The target, a DJ-1 family protein from Campylobacterales: MKTVLVPLATGFEEIEFMGIADTLKRAGVNVIIAGLNGANVVVGANGIGVKAEVSLDDVNVDSLDAIALPGGWDGMDNLKKDSRILKIIQTLNEKQKLVSAVCASPLVLEEAKVLPDNYTCYPGCEDPITHGQRQDKPVVVSGNVITSAGPATAILFGLEIVKHLVGGEKYMEVKEGLLIPMITHH

The starting design, a 65-residue minibinder: MSEDERFARYYAYFLAEMLRSLRRRAASGAAESSEEGRREVRKLRRYIRRFRRRLRRALRRIAAQ

Predicted structure:
Amino acid sequence: MKTVLVPLATGFEEIEFMGIADTLKRAGVNVIIAGLNGANVVVGANGIGVKAEVSLDDVNVDSLDAIALPGGWDGMDNLKKDSRILKIIQTLNEKQKLVSAVCASPLVLEEAKVLPDNYTCYPGCEDPITHGQRQDKPVVVSGNVITSAGPATAILFGLEIVKHLVGGEKYMEVKEGLLIPMITHH
Amino acid sequence: MSEDERFARYYAYFLAEMLRSLRRRAASGAAESSEEGRREVRKLRRYIRRFRRRLRRALRRIAAQ
Repeated sequence: MKTVLVPLATGFEEIEFMGIADTLKRAGVNVIIAGLNGANVVVGANGIGVKAEVSLDDVNVDSLDAIALPGGWDGMDNLKKDSRILKIIQTLNEKQKLVSAVCASPLVLEEAKVLPDNYTCYPGCEDPITHGQRQDKPVVVSGNVITSAGPATAILFGLEIVKHLVGGEKYMEVKEGLLIPMITHH
Repeated sequence: MSEDERFARYYAYFLAEMLRSLRRRAASGAAESSEEGRREVRKLRRYIRRFRRRLRRALRRIAAQ
């Protein structure tokens, strides 16, 4: 069973968090929902609260197969300035495990010095990135790094993580169950 | 919708989020409570200025069409 850390920081984007967490859970992934400031309710950018299951301090990094960062400006900023988050990203990257981020949160991967030249993010967030080029795509895969553009692409982002960690058969199963093909016919 | 119109909307929506963040920081006093807080606000203001510039450029291109 694969294990993915999804950290929750005040100001996280609610669609992105749920699009990641729900999609991964449908695939049978063990999703660790960790609060930066303990196992408390974390309030998102639009005022919706989510109960974190554990404190970030209680996460065993050696048990992780991946990290997936929700966006939101304040959420991203709170992740980026937290040295524990940066260290987890660096440790996973050194082990060639999956690191991933959506929306503004590719800036967290950049701060950790693991963002590759080919990435995506919410348009405009790439301004301080002095290498590579933002790709105008919903999801970009570059080695062990997956990035995605924003709220509406968050389910596609989660599906790409499923493909990477679990495989193509589970990816197709979850994609069908989420009714993604119905959307592409409109 | 043209690419310029799409990107102008993207910049405007994200600006609104950053402006809400700036207002929350002012209301809580975090902007004035420490040098770290002051530095964070200066950084946020730089991002806001950059997004405004992108928005203005997109709007000028739309107006020129």

The site includes the target's Trp73, the nearby acids Asp74 and Asp77, and a stretch from Tyr122 to Pro128. The binder lays two helices across it, with Phe7, Tyr10, Tyr11 and Phe14 on the first and Leu44, Tyr47 and Phe51 on the second.

All structures and outcomes are computed rather than measured, with each replacement judged by how a structure prediction model rates the interface. Each mutant is compared with its parent, the best design so far.

## Position 51

What does F51S do in the binder's second helix? The mutant ranks far lower. Phe51 rests against the target's Gly124 and Cys125, whereas serine only grazes the target's Asp127. The binder's Tyr10 also loses its hold on the target's Tyr122, suggesting that the ring helps seat both helices.

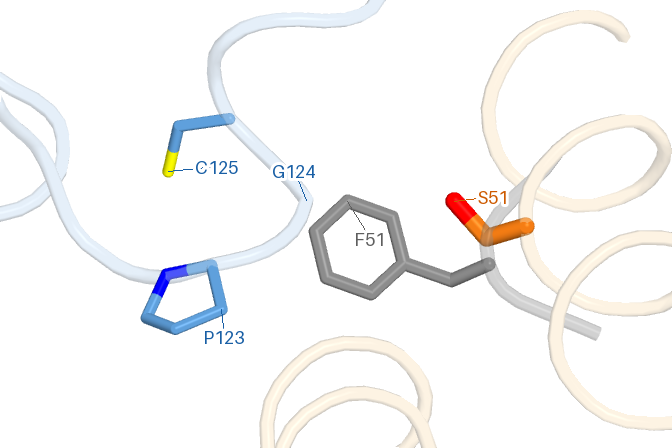
F51S near Pro123, Gly124 and Cys125, with the old side chain gray, the new one orange and target residues blue. Dashes in these pictures mark polar contacts in a single prediction; a bond that most other predictions lack is treated as absent in the text.

## Position 10

How does Y10M fare in the first helix? Predicted affinity falls. Methionine keeps both the backbone hydrogen bond to the target's Tyr122 and the packing against Tyr122 and Pro123, so the contacts do not explain the drop. A flat, rigid ring may simply fit this loop better.

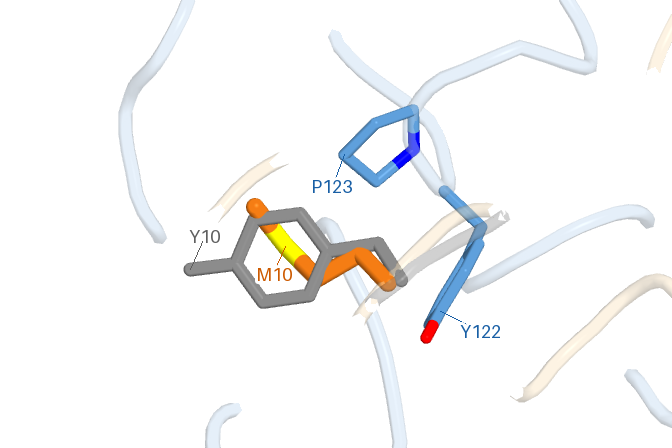
Y10M beside the target's Tyr122 and Pro123.

## Position 47

What about the same exchange in the second helix, Y47M? Predicted affinity rises, and this mutant becomes the parent. Tyrosine lies against the target's Trp73, Leu107 and Pro128, while methionine trades Leu107 for Cys125. Its flexible chain may settle more easily into this nonpolar patch. A potentially repulsive approach between the binder's Lys43 and the target's Lys80 also disappears.

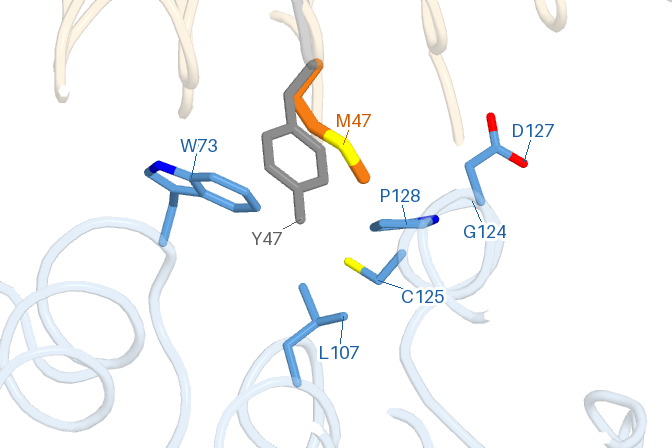
Y47M among the target's Trp73, Leu107, Cys125 and Pro128.

## Positions 17 and 40

What happens when E17R and E40S come together? The pair ranks higher, and both are carried forward. In the first helix, Arg17 hydrogen-bonds to the target's Asn46, where glutamate bonds to the backbone of Trp73.

In the second helix, Glu40 forms a salt bridge with the target's Lys81 but sits near the like-charged Asp77. Serine hydrogen-bonds to that aspartate instead, and the binder's Glu36 takes over the bridge, although its Lys43 again nears the target's Lys80. Relief of the acid repulsion may help, but neither replacement can be credited alone.

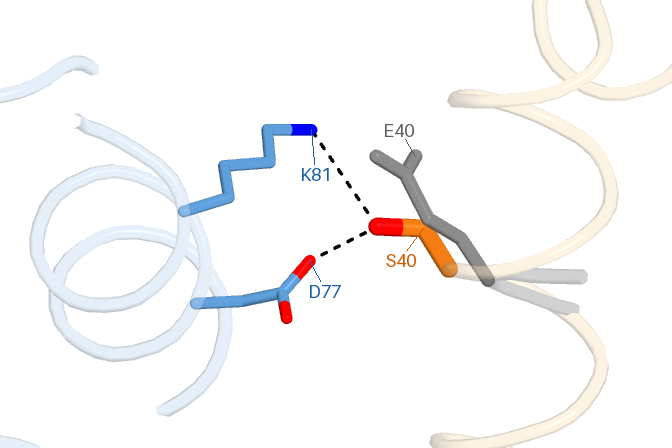
E40S beside the target's Asp77 and Lys81.

## Position 50

Does R50S change the ranking? Hardly, and the parent stays. From the second helix, Arg50 touches the target's Asp127 and Pro128, forming a salt bridge with the aspartate and a hydrogen bond to its backbone. Serine keeps just a hydrogen bond to Asp127, so the bridge appears dispensable.

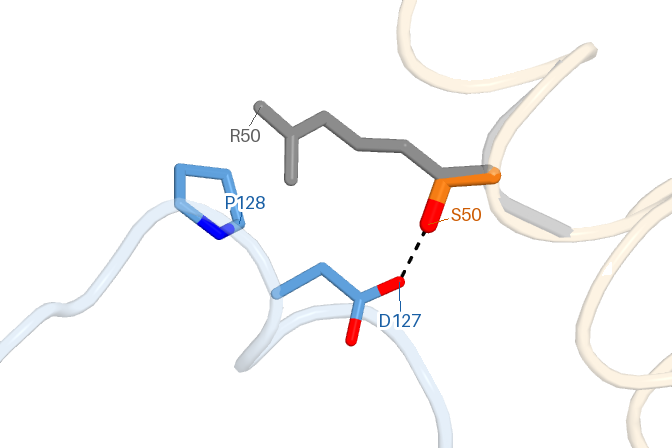
R50S beside the target's Asp127 and Pro128.

## Position 43

What follows from K43F in the second helix? Predicted affinity is higher, making this the new parent. Lysine holds a positive charge near the target's Lys80, whereas phenylalanine nestles against the target's Trp73, Met76 and Lys80. Exchanging repulsion for nonpolar packing probably explains the gain, which comes even though the binder's Glu36 loses its salt bridge.

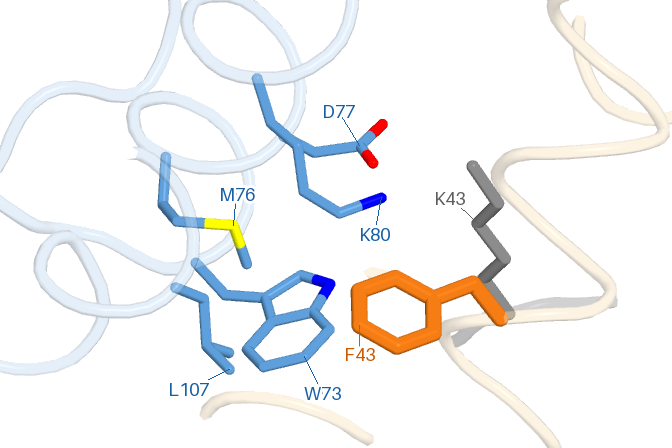
K43F among the target's Trp73, Met76 and Lys80.

## Position 26

Does adding a charge with A26E matter? The mutant ranks about level with the parent and is not kept. Neither side chain at this first-helix position makes lasting contact with the target.

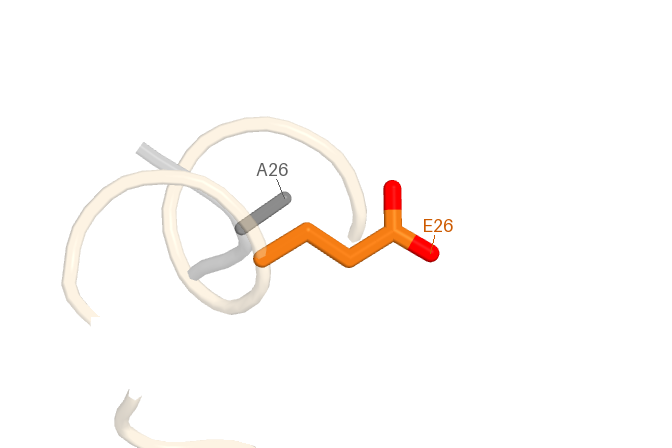
A26E, with no target residue close enough to draw.

## Position 11

How does the first helix respond to Y11R? Predicted affinity falls sharply. Tyr11 covers the target's Pro123 and Gly124, a surface likely better suited to a ring than to a charged chain. The mutant cannot be placed reliably on the target, so its new contacts are unknown.

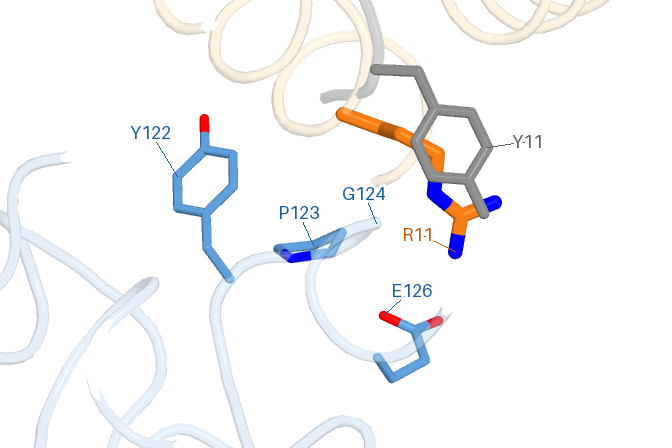
Y11R near the target's Tyr122, Pro123, Gly124 and Glu126.

## Position 36

What comes of shortening a second-helix side chain with E36S? Predicted affinity holds steady, and the parent is retained. Glutamate leans on the target's Lys81 and serine scarcely reaches it, so this contact seems to contribute little.

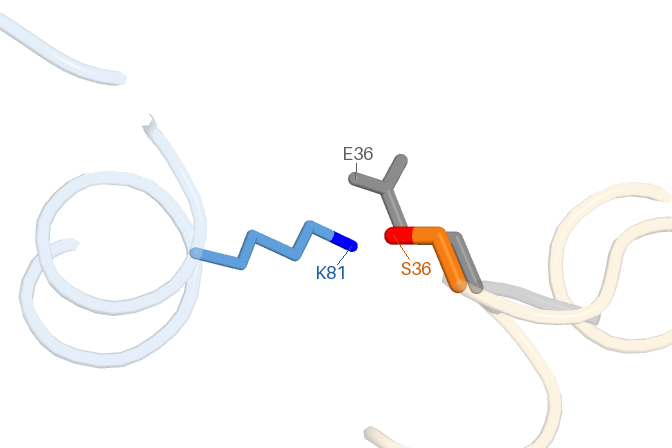
E36S beside the target's Lys81.

## Position 18

How does M18L compare with the parent? It ranks about the same and is set aside. Both nonpolar side chains meet the target's Trp73 from the first helix. A new hydrogen bond between the binder's Arg20 and the target's Asn46 brings no evident benefit.

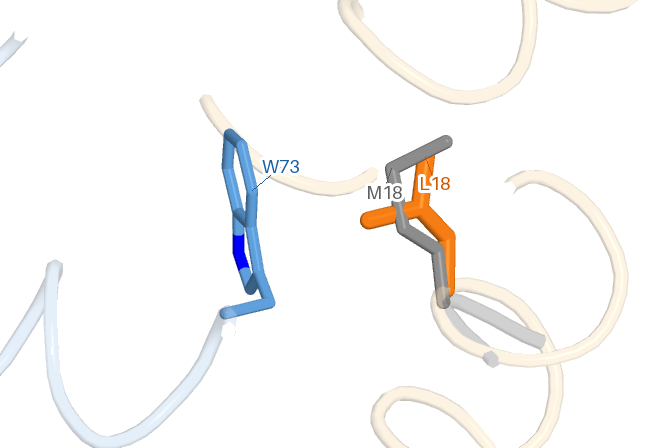
M18L beside the target's Trp73.

## Positions 18 and 42

What if M18L is joined by R42E? Predicted affinity is essentially unchanged, and neither is kept. Leucine again takes methionine's place against the target's Trp73, while position 42, in the second helix, has no stable target contact with either charge.

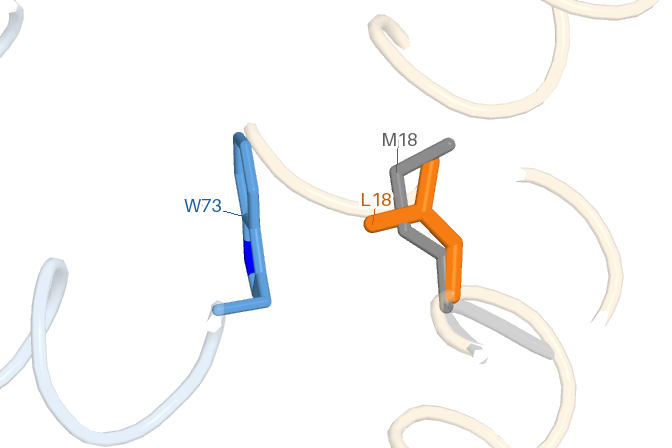
M18L in the double mutant, with the target's Trp73.

## Positions 36 and 44

What do E36Y and L44Y do together in the second helix? This mutant ranks much lower. Tyr36 only brushes the target's Lys81, on which glutamate rests. Tyr44 keeps leucine's contact with the target's Trp73, reaches Asp77 and hydrogen-bonds to Asp74, so added contacts are no guarantee of improvement. The tolerance of E36S points toward crowding at position 44, but L44Y is not tested alone.

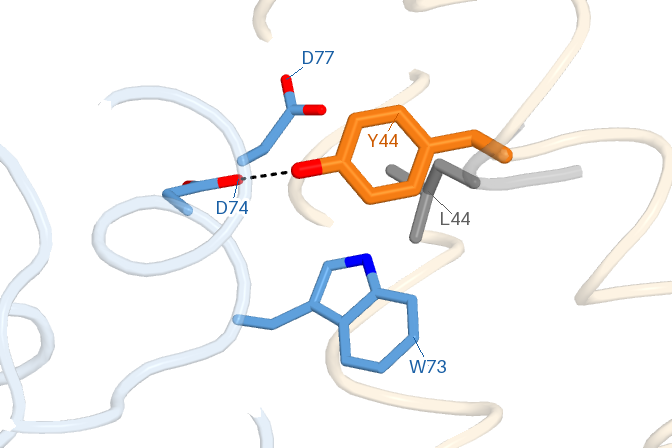
L44Y among the target's Trp73, Asp74 and Asp77.

## Position 2

Does S2T make a difference? The ranking barely moves, and serine stays. In the loop at the binder's N-terminus, neither residue engages the target consistently.

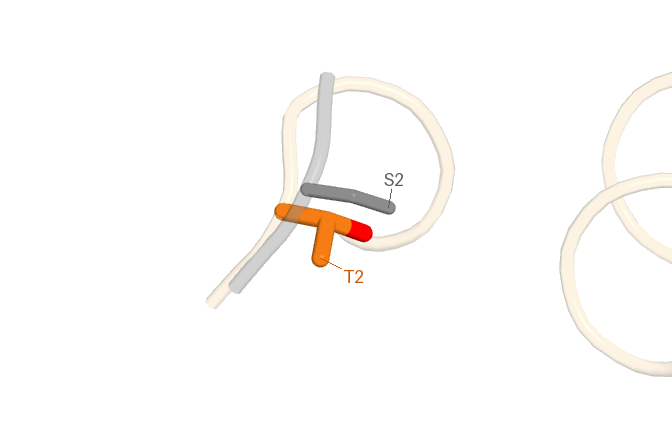
S2T, with no target residue within drawing range.

## Positions 3 and 65

What is the effect of pairing E3R with Q65E? Predicted affinity remains similar, so the parent stands. The positions lie early in the first helix and in the binder's C-terminal loop, without persistent target contacts before or after.

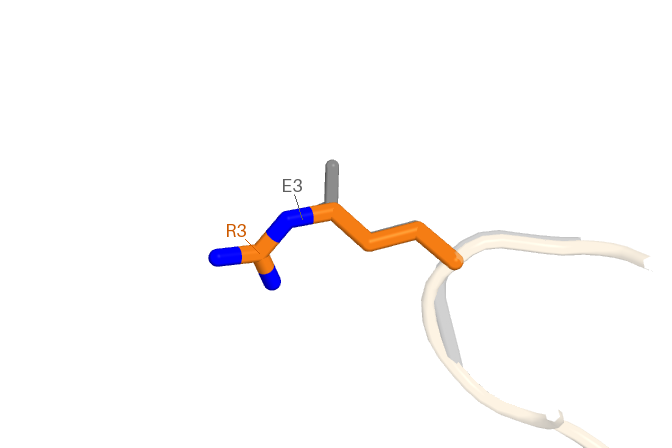
E3R, with no target residue near enough to show.

## Position 65

And Q65E by itself? It too ranks alongside the parent and is dropped. Neither terminal residue holds on to the target, and the result suggests that the two replacements in the pair are not masking each other.

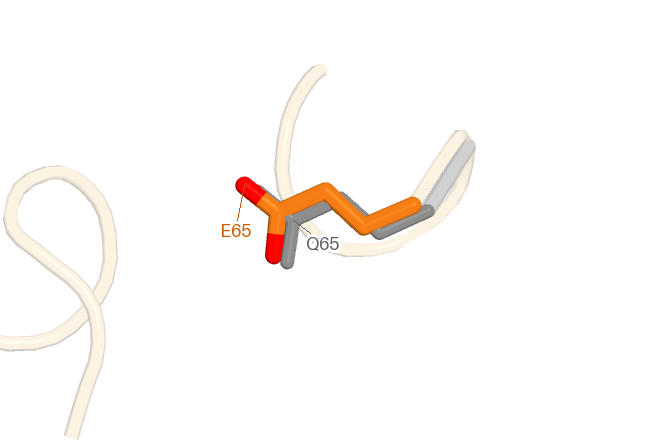
Q65E, with no target residue close enough to appear.

## Positions 43 and 51

What happens when F43Y and F51Y add hydroxyls to two second-helix rings? Predicted affinity is lower. Tyr43 retains the contacts with the target's Trp73, Met76 and Lys80. Tyr51 gains hydrogen bonds to the target's backbone at Pro123 and Cys125 but loses phenylalanine's packing against Cys125. The binder's Arg25 also loses its bridge to the target's Asp77. Burying hydroxyls may cost more than the new bonds repay, though neither replacement can be singled out.

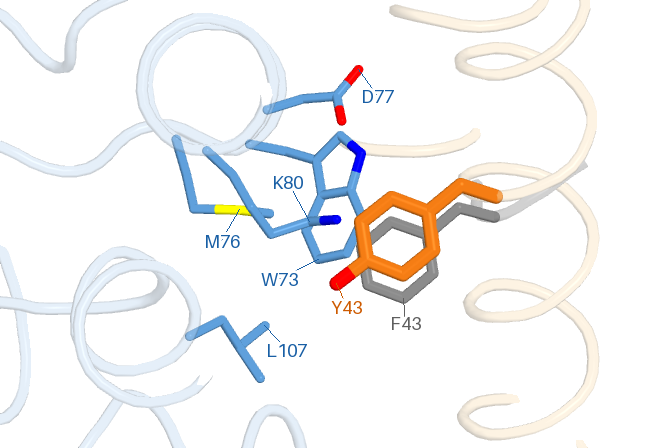
F43Y among the target's Trp73, Met76 and Lys80.

## Position 25

How does removing a first-helix side chain with R25G turn out? The mutant ranks much like the parent, which is kept. Arginine's salt bridges to the target's Asp74 and Asp77 vanish, and glycine offers no lasting contact in return. Such bridges may be worth little where water competes for the charges.

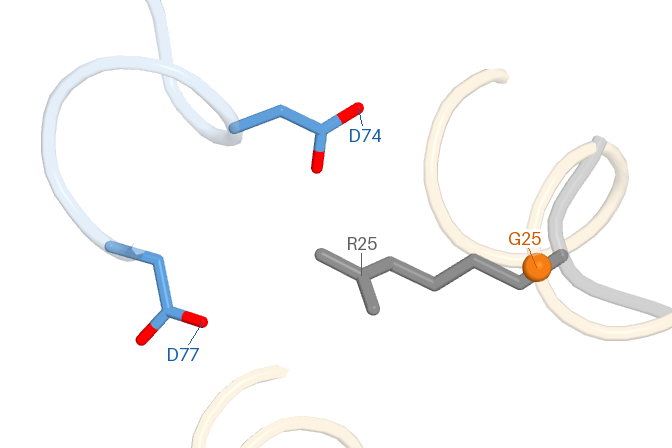
R25G near the target's Asp74 and Asp77.

## Position 7

What does F7V do near the start of the first helix? Predicted affinity falls, so phenylalanine stays. Its ring lies against the target's Pro123 and Asp136, and valine, apparently too short, maintains neither contact.

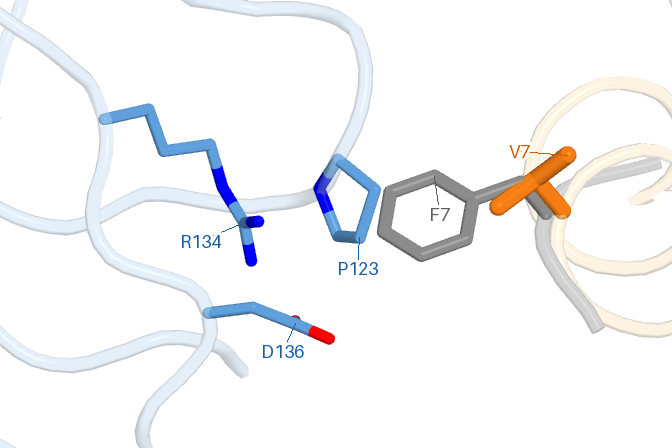
F7V near the target's Pro123, Arg134 and Asp136.

## The resulting design

The best design carries E17R, E40S, K43F and Y47M, and ranks far higher than the start, with a confidently predicted interface.

Its sequence: MSEDERFARYYAYFLARMLRSLRRRAASGAAESSEEGRRSVRFLRRMIRRFRRRLRRALRRIAAQ

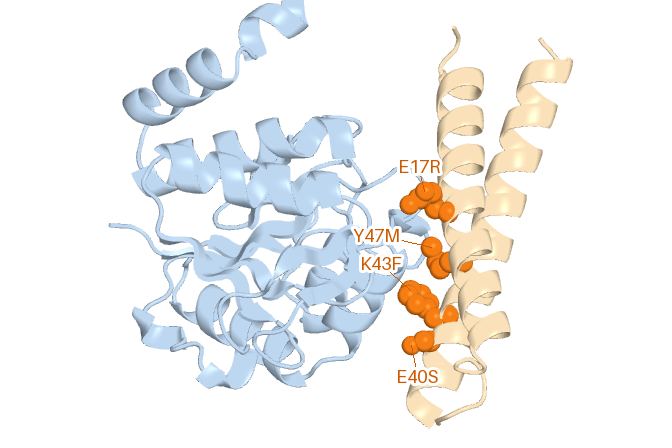
The final complex, with the target pale blue, the binder pale orange and side chains that differ from the start as orange spheres.

The predictions favor aromatic rings at binder positions 7, 10, 11 and 51, covering the target from Tyr122 to Cys125. Around the target's Trp73, they favor nonpolar binder side chains: Phe43, Met47, and methionine or leucine at 18. The binder's Phe14 and Leu44 share this patch, though neither is varied alone. Arg17 and Ser40 are favored as a pair, offering hydrogen bonds to the target's Asn46, Asp77 and Lys81.

The salt bridges from the binder's Arg25 and Arg50 each appear optional, and the replacements near its ends matter little. The predictions argue against shrinking the rings at 7 and 51, placing methionine at 10 or arginine at 11, and introducing tyrosine pairs at 36 and 44 or at 43 and 51. They also suggest keeping like charges away from the target's Asp77 and Lys80.